# Substitutions in a nanobody against surface-adhesin protein E

The target, surface-adhesin protein E from Gammaproteobacteria: MKKIILTLSLGLLTACSAQIQKAEQNDMKLAPPTDVRSGYIRLVKNVNYYIDSESIWVDNQEPQIVHFDAVVNLDKGLYVYPEPKRYARSVRQYKILNCANYHLTQVRTDFYDEFWGQGLRAAPKKQKKHTLSLTPDTTLYNAAQIICANYGKAFSVDKK

The starting nanobody, numbered sequentially along its chain: EVQLVESGGGLVQPGGSLRLSCAASGFTFSSFFMGWFRQAPGQEREFVALIDENGRNTDYSDSARGRFTISRDNAKNTVYLQMNSLKPEDTGVYFCAASIDFSFGIPELYEYWGQGTQVTVSS

The two are predicted to dock like this:
């Protein structure tokens, strides 16, 4: 993010951007909250990627399957709404975790105009589901272990 | 301090090859997915390739699939992009980026970014 503040004017002469309206829209700098919202879990210090613990639920038919949302607070506004001045401040990624084999599927990604995956949802950007096998001793694998230990009732029976 | 430093760009004729490198420091490289993006003048950054933490899973944009190969060396904290059969439309600035999740296709979900390296394919 460049030092361009919220508003710039058009039409300046040099290679250096001045206050132009287009540059302001492309460089809408955000200040993501530094205090973590209740119910959100930060995985890496100073990284605005969180797990929304209130979004966690065990699948009704497959108790090894846990659904949860990851939330990213953006440091740059994303213009994805029909209104030209509205911008996304956060993203919510919908995840399916298989606690039996540690496969993680990203189902969909939605944009939100408030931090913490709140506010007005933008139409989902089309993308394919993506499933991968989590790698032991990585940040995301360790987070998955915690989720599976605390939210998968079938896991509690199987493991203990 | 987190740093991602790309190298290996340059001028090449159509049909030629280049290998880009991105050296990482200041974070636990083996816990991050790495990606390559590119940006042509006047266009938005577009996804090129993604690799997971241990190199087991990769993904590519349609334009890169079959011609480009992403790889990584966790002992050297480095991610690579081997680009073969280069075309003029591959011209642009290539950036490496890091995310703790598979966030391909959405540049705003990548936490760390390099400064970029220029690739020019011209006859």
């Amino acid at each position: 993010m460049k030092k361009i503040i919220l508003t710039l004017s058009l039409g300046l002469l040099t290679a250096c951007s001045a206050q132009i309206q287009k540059a302001e829209q492309n460089d809408m700098k955000l200040a993501p909250p530094t205090d973590v919202r209740s119910g959100y879990i930060r995985l890496v210090k100073n990284v605005n990627y969180y797990i929304d613990s209130e979004s966690i639920w065990v699948d009704n038919q497959e108790p090894q399957i846990v659904h949860f949302d990851a939330v990213v607070n953006l440091d740059k506004g994303l213009y994805v709404y029909p209104e030209p001045k509205r911008y996304a401040r956060s993203v919510r990624q919908y995840k399916i975790l298989n606690c039996a084999n540690y496969h993680l599927t990203q189902v969909r990604t939605d944009f939100y105009d408030e931090f913490w995956g709140q506010g007005l949802r933008a139409a989902p950007k089309k993308q394919k589901k993506h499933t991968l096998s989590l790698t032991p001793d990585t940040t995301l694998y360790n987070a998955a272990q915690i989720i599976c230990a605390n939210y998968g009732k079938a896991f509690s029976v199987d493991k203990k | 301090e987190v740093q991602l430093v790309e190298s290996g760009g340059g001028l090449v004729q159509p049909g030629g090859s280049l290998r880009l490198s991105c050296a990482a420091s200041g974070f636990t490289f083996s816990s991050f997915f790495m990606g390559w993006f590119r940006q042509a003048p006047g266009q938005e950054r577009e996804f090129v390739a993604l690799i997971d933490e241990n190199g087991r899973n990769t993904d590519y944009s349609d334009s890169a699939r079959g011609r480009f190969t992403i790889s990584r060396d966790n002992a050297k904290n480095t991610v690579y992009l081997q680009m073969n059969s280069l075309k003029p439309e591959d011209t642009g600035v290539y950036f490496c980026a890091a995310s703790i999740d598979f966030s391909f296709g959405i540049p705003e979900l990548y936490e760390y970014w390099g400064q970029g390296t220029q690739v020019t394919v011209s006859s």

Every structure and effect described here comes from a computed prediction of the interface, not from a measurement.

## p.Asn57Val, p.Leu109Tyr and p.Tyr112Met

What happens when the binder takes p.Asn57Val in CDR2 with p.Leu109Tyr and p.Tyr112Met in CDR3? It ranks far lower, and the starting design remains the current lead.

Originally, binder Leu109 rests against target Val72 and Val91, while binder Asn57 meets target Leu132 and Tyr112 grazes target Val47. The variant cannot be placed reliably, so its contacts are unknown. Tyrosine may be too bulky for the valine patch, but this step does not isolate it.

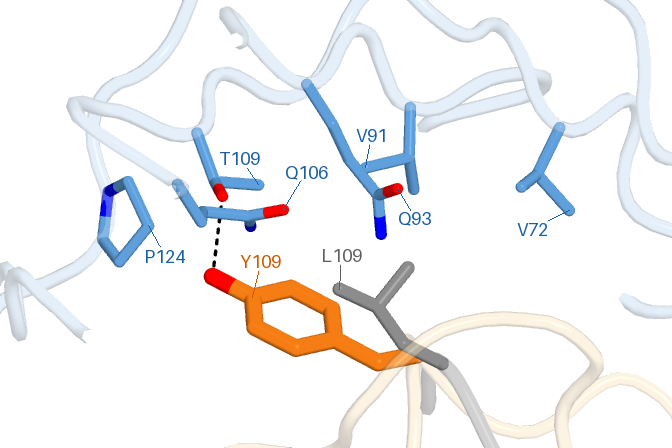
The binder's p.Leu109Tyr is shown with target Val72, Val91 and Gln93, with the old side chain gray, the new one orange and target residues blue. Only one of the repeated predictions is pictured each time, with dashes for its possible hydrogen bonds; some don't hold up in repeat predictions, and the text doesn't count them.

## p.Ser31Asp and p.Leu109Phe

How does p.Ser31Asp in CDR1 fare alongside p.Leu109Phe? The pair comes out behind in the prediction.

The binder docks differently. Its Ser31 skimmed target residues 137 to 139, whereas Asp31 forms a salt bridge with target Lys126 and a backbone hydrogen bond with Lys128. Binder residue 109 leaves the valines for target Tyr49, Leu132 and Leu140. These new contacts apparently fail to make up for the arrangement they replace.

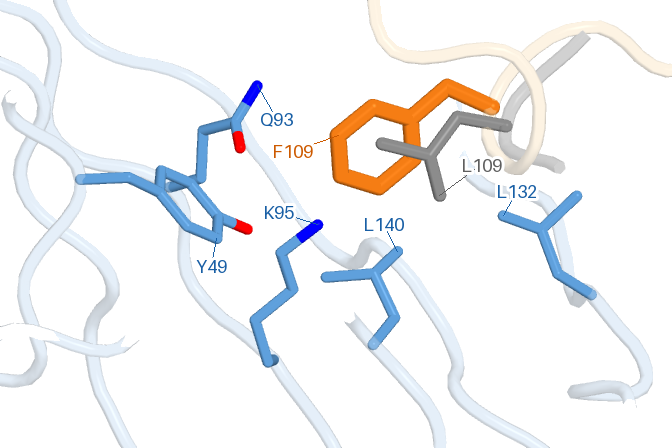
With the old binder laid onto the new pose, p.Leu109Phe appears beside target Tyr49, Leu132 and Leu140.

## p.Ile100Asn, p.Phe102Met and p.Ser103Glu

What do p.Ile100Asn, p.Phe102Met and p.Ser103Glu do in CDR3? They put the design far behind the current lead.

In the lead, binder Ile100 nestles against target Leu43, Val44 and Tyr49, Phe102 covers target Gln106, His130 and Leu132, and Ser103 just reaches target Gln93. No dependable complex emerges for the variant. Trading a hydrophobic side chain for an amide and a ring for a flexible chain plausibly undermines two anchors at once.

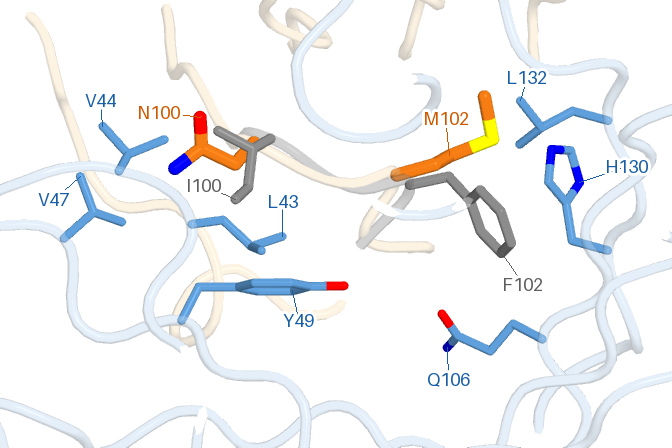
The variant, laid onto the earlier pose, shows p.Phe102Met and p.Ile100Asn with target Val44, Tyr49, His130 and Leu132.

## p.Phe102His, p.Leu109Lys and p.Tyr112Phe

Where do p.Phe102His, p.Leu109Lys and p.Tyr112Phe leave the binder? It ranks much lower.

Binder His102 still lies against target His130 and Leu132, with Leu104 replacing Gln106 as a partner, and binder Phe112 meets target Val47. Binder Lys109 gives up target Val72 and Val91 for a hydrogen bond to target Thr109. A charge probably suits that hydrophobic patch poorly, though the more polar ring at 102 may contribute.

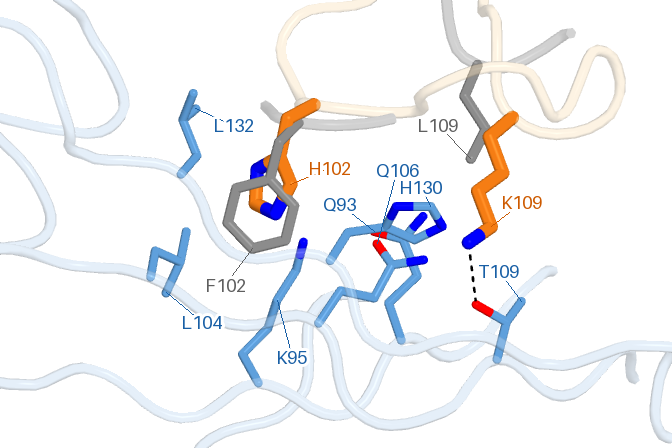
Binder p.Phe102His and p.Leu109Lys are drawn with target Leu104, Thr109, His130 and Leu132.

## p.Glu111Phe and p.Tyr112His

What follows from p.Glu111Phe and p.Tyr112His at the end of CDR3? The ranking is essentially unchanged, and neither is kept.

Binder Phe111 reaches target Tyr49 and Val72 as well as Val47, the glutamate's partner. Binder His112 makes no lasting contact. Either the added packing matters little or the two substitutions offset each other.

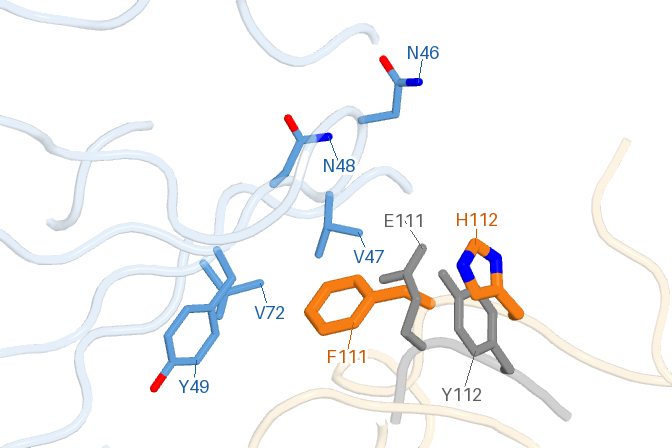
Binder p.Glu111Phe and p.Tyr112His appear with target Val47, Tyr49 and Val72.

## p.Asn54Asp and p.Phe102Met

How does p.Asn54Asp in CDR2 combine with p.Phe102Met? The result falls far behind in the prediction.

The binder shifts, and its residue 54 loses a hydrogen bond to target Thr135. Binder Met102 abandons the phenylalanine's site, contacting target Leu78 and making a backbone hydrogen bond with Gln93. The surface at target His130 and Leu132 may need a flat ring, although the lost Thr135 bond could also explain the drop.

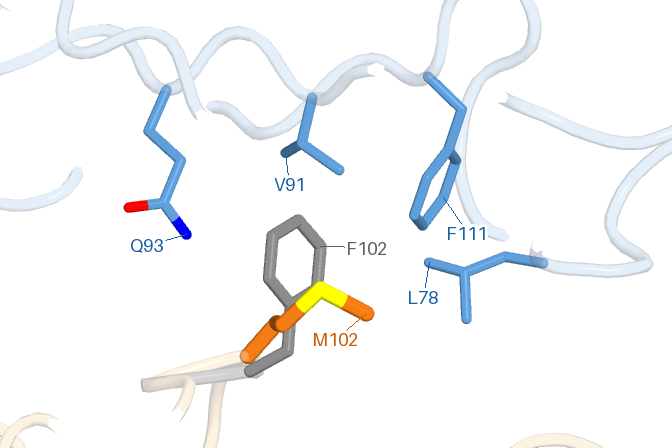
With the old binder laid onto the new pose, p.Phe102Met is shown beside target Leu78, Val91 and Gln93.

## p.Arg56Ser and p.Ser103His

What is the effect of p.Arg56Ser in CDR2 with p.Ser103His? The variant is about level with the current lead, which stays.

Binder residue 56 loses its hydrogen bond to target Ser133. Meanwhile, binder His103 leans on target Tyr49 and hydrogen-bonds to Gln93, and binder Asp101 picks up target Leu140. Gains and losses may roughly cancel.

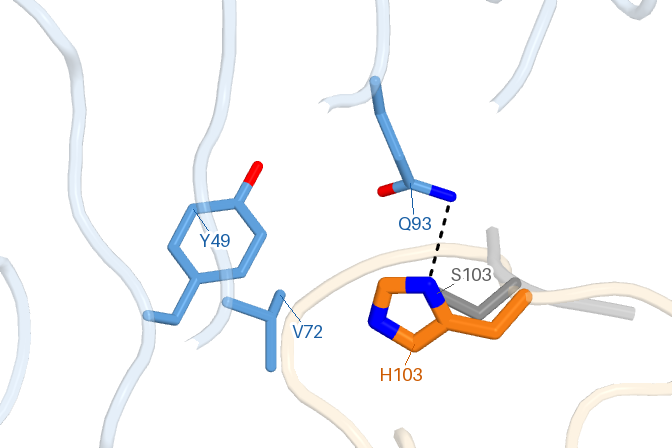
Binder p.Ser103His is drawn with target Tyr49, Val72 and Gln93.

## p.Glu53Trp and p.Phe102Trp

How does the binder respond to p.Glu53Trp in CDR2 and p.Phe102Trp? It comes out far ahead in the prediction and becomes the current lead.

Where binder Glu53 met only target Thr138, Trp53 also reaches Leu132, Leu134 and Leu140. Binder Trp102 retains target His130 and Leu132. As the pose adjusts, binder Ser31 gains a hydrogen bond to target Thr139, Asp101 meets target Leu140, and Phe104 meets target Lys128.

Broad indole rings plausibly suit this leucine-rich surface, but the step cannot divide the credit between them.

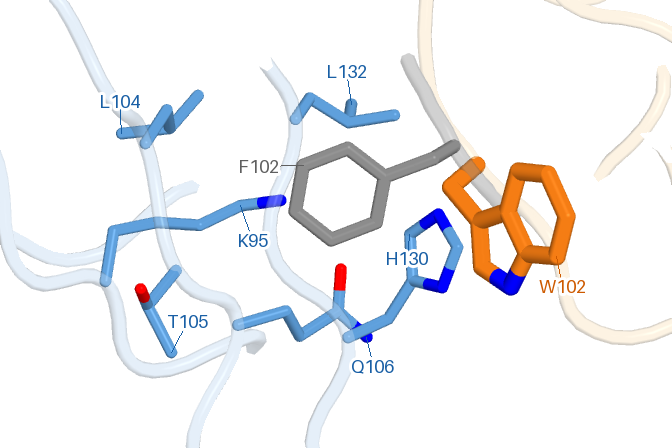
Binder p.Phe102Trp appears with target Leu104, Gln106, His130 and Leu132.

## p.Ser31Asp and p.Ile100Leu

What do p.Ser31Asp and p.Ile100Leu bring to this lead? They rank it lower and are dropped.

Binder Ser31 hydrogen-bonded to both the backbone and side chain of target Thr139. In a different docking arrangement, Asp31 instead forms salt bridges with target Lys126 and Lys128, while binder residue 100 moves from target Val44, Tyr49 and Leu140 to His130. Both Asp31 variants dock differently, suggesting that the charge draws the binder toward those lysines.

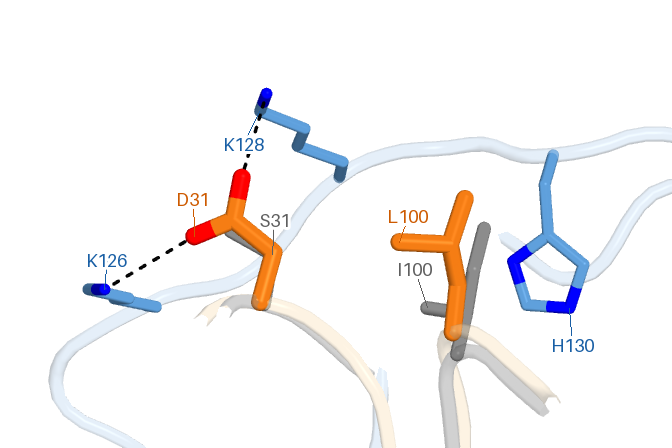
With the old binder laid onto the new pose, p.Ile100Leu and p.Ser31Asp are shown with target Lys126, Lys128 and His130.

## p.Arg56Lys and p.Phe104Tyr

What comes of p.Arg56Lys with p.Phe104Tyr in CDR3? The prediction hardly changes, so the current lead stands.

Binder Phe104 lay against target Gln106, Lys128 and His130. Tyr104 contacts target Gln106 and Gln127 and hydrogen-bonds to the Lys128 backbone. Binder residue 56 loses a faint contact with target Ser133, while binder Asn57 regains target Leu132. Either ring seems acceptable at 104.

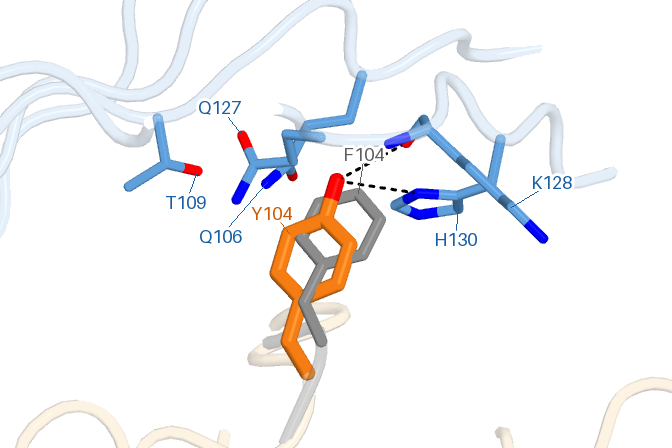
Binder p.Phe104Tyr is drawn with target Gln106, Gln127, Lys128 and His130.

## p.Trp53Glu, p.Ile100Pro and p.Ile106Leu

Where does the design land with p.Trp53Glu, p.Ile100Pro and p.Ile106Leu? It ranks far lower.

The prediction finds no trustworthy placement. The substitutions remove the binder's Trp53 ring and alter Ile100, both well engaged in the lead, whereas Ile106 only brushed target Leu78 and Phe111. Proline restricts the backbone and may distort CDR3, but its effect is not isolated.

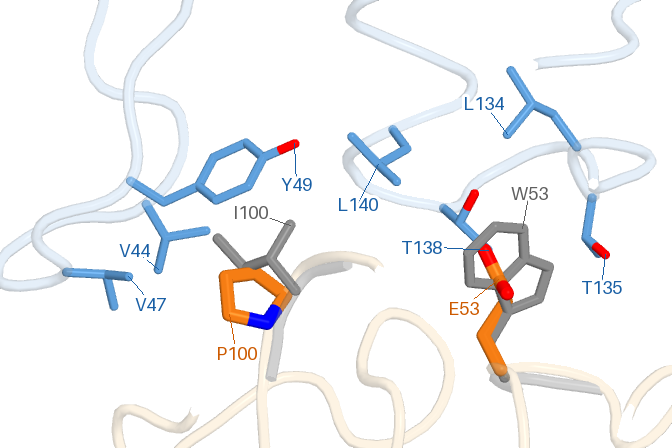
The variant, laid onto the earlier pose, shows p.Trp53Glu and p.Ile100Pro with target Val44, Tyr49, Leu134 and Leu140.

## p.Ile100Val, p.Asp101Phe and p.Trp102Ala

How do the consecutive substitutions p.Ile100Val, p.Asp101Phe and p.Trp102Ala fare? They come out far behind.

In the lead, binder Asp101 makes a salt bridge with target Lys95 and a hydrogen bond with Tyr49. A phenylalanine side chain can make neither, alanine removes the ring at 102, and valine shortens the reach at 100. The variant's placement is too uncertain to read, so these remain likely causes only.

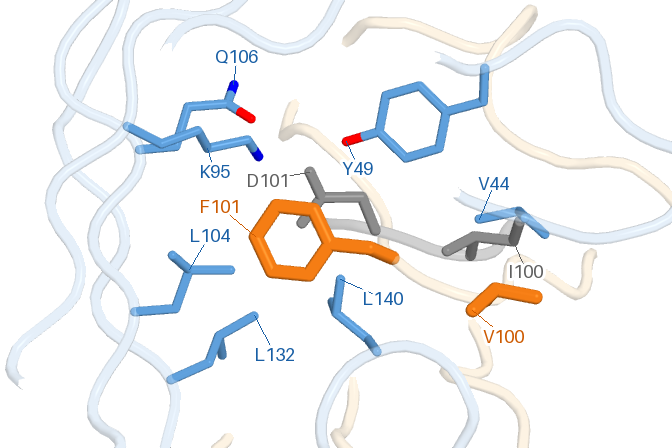
Binder p.Asp101Phe and p.Ile100Val appear with target Val44, Tyr49, Lys95 and Leu140.

## p.Ser31Thr and p.Tyr112Gly

What happens with p.Ser31Thr and p.Tyr112Gly? The variant ranks far below the current lead.

Binder Thr31 keeps a hydroxyl but loses the hydrogen bonds to target Thr139, merely grazing Asp137. Binder Gly112 loses the tyrosine's contact with target Val47, and binder Trp53 slips off target Leu140. Threonine's extra methyl may spoil the bonding geometry, or glycine may loosen the base of CDR3.

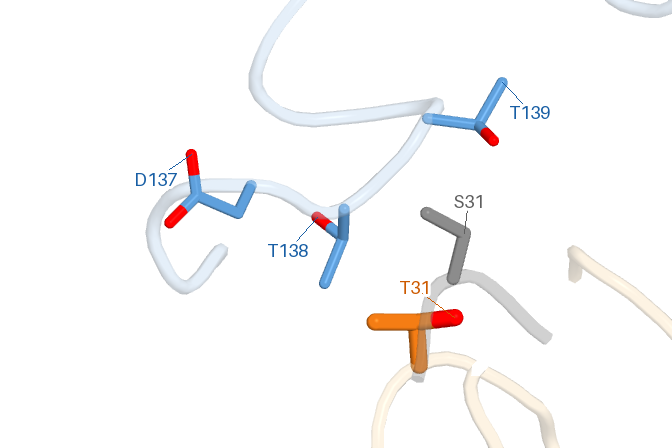
Binder p.Ser31Thr is shown with target Asp137, Thr138 and Thr139.

## p.Trp53Ser, p.Arg56Gly and p.Glu111Gln

What results from p.Trp53Ser, p.Arg56Gly and p.Glu111Gln? The design ranks higher and becomes the current lead, carrying all three forward.

The contacts do not explain this gain. In a shifted pose, binder Ser53 gives up the target leucines and only skims target Thr135 and Thr138. Binder Gly56 has no stable partner, and Gln111 meets target Val47 as glutamate did. Tryptophan at 53 is evidently dispensable in this combination.

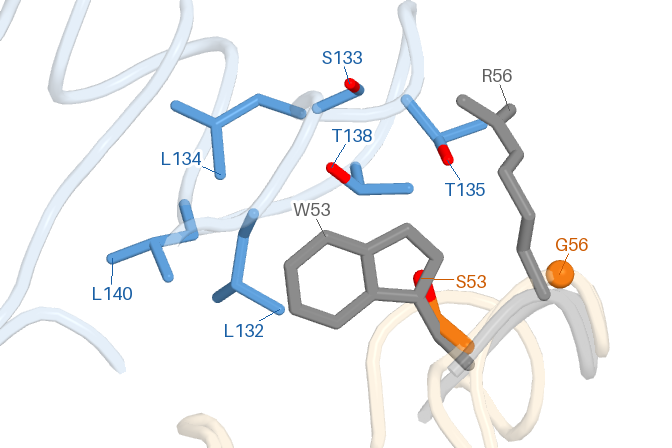
Binder p.Trp53Ser and p.Arg56Gly are drawn with target Leu132, Ser133, Thr135 and Thr138.

## p.Phe32Tyr and p.Glu108Ser

How do p.Phe32Tyr in CDR1 and p.Glu108Ser in CDR3 compare with this lead? They roughly tie with it and are not adopted.

Binder Glu108 hovered near target Leu74, Lys76 and Leu78, and Ser108 settles against Leu74. With the pose shifted, binder residue 32 eases away from target Val44, and binder Tyr112 loses target Val47. The exchange appears neutral overall.

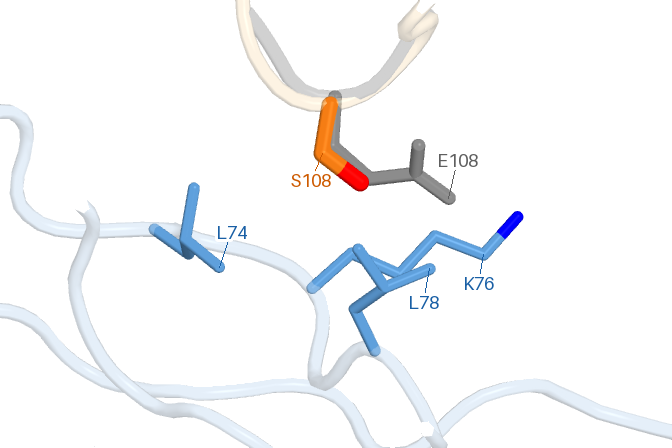
Binder p.Glu108Ser appears with target Leu74, Lys76 and Leu78.

## p.Ser31Tyr and p.Glu108Leu

What do p.Ser31Tyr and p.Glu108Leu do together? They come out behind in the prediction and are discarded.

The pose moves, binder Leu108 engages target Leu74, Lys76 and Leu78, and binder Phe104 gains target Lys129. However, binder Tyr31 loses the hydrogen bonds to target Thr139, and Tyr112 parts from target Val47. Those losses probably outweigh the extra packing.

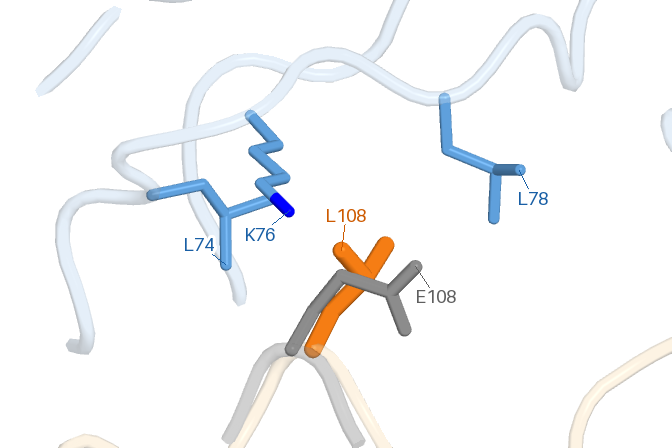
Binder p.Glu108Leu is shown with target Leu74, Lys76 and Leu78.

## The design with p.Glu53Ser, p.Arg56Gly, p.Phe102Trp and p.Glu111Gln

The best design overall ranks far higher than the start and has a confidently predicted interface: EVQLVESGGGLVQPGGSLRLSCAASGFTFSSFFMGWFRQAPGQEREFVALIDSNGGNTDYSDSARGRFTISRDNAKNTVYLQMNSLKPEDTGVYFCAASIDWSFGIPELYQYWGQGTQVTVSS

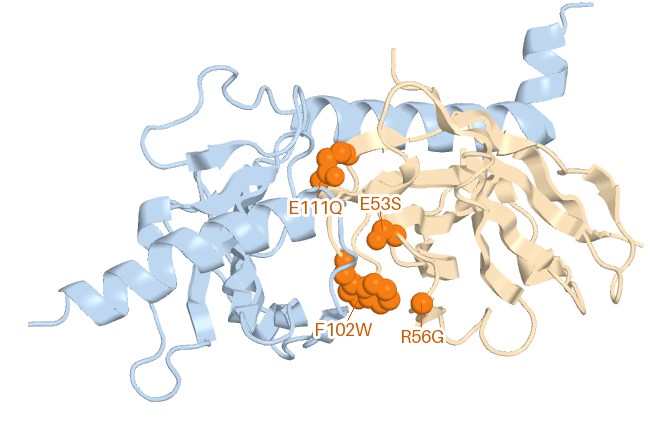
The whole final complex shows the target in pale blue and the binder in pale orange, with side chains that differ from the start as orange spheres.

The predictions favor an interface built around the binder's CDR3. They favor hydrophobic Ile100 against target Leu43, Val44 and Tyr49, acidic Asp101 paired with target Lys95 and Tyr49, and a large aromatic, Trp102, over target His130 and Leu132. Aliphatic Leu109 suits target Val72 and Val91, while binder position 104 accepts phenylalanine or tyrosine.

Around this core, they favor the small hydroxyl side chain of binder Ser31 at target Thr139 and the amide of binder Asn54 at target Thr135. Binder Phe32 and Phe33 add contacts with target Val44 and Leu132, respectively, and binder Gln111 and Tyr112 meet target Val47. Binder positions 53, 56, 108 and 111 appear more permissive.

The predictions disfavor designs that replace binder Ser31, Ile100 or Leu109, remove the acid at 101, shrink or remove the ring at 102, or carry Asp54 or Gly112. Because every step combined substitutions, each of these preferences is an inference from the pattern of results.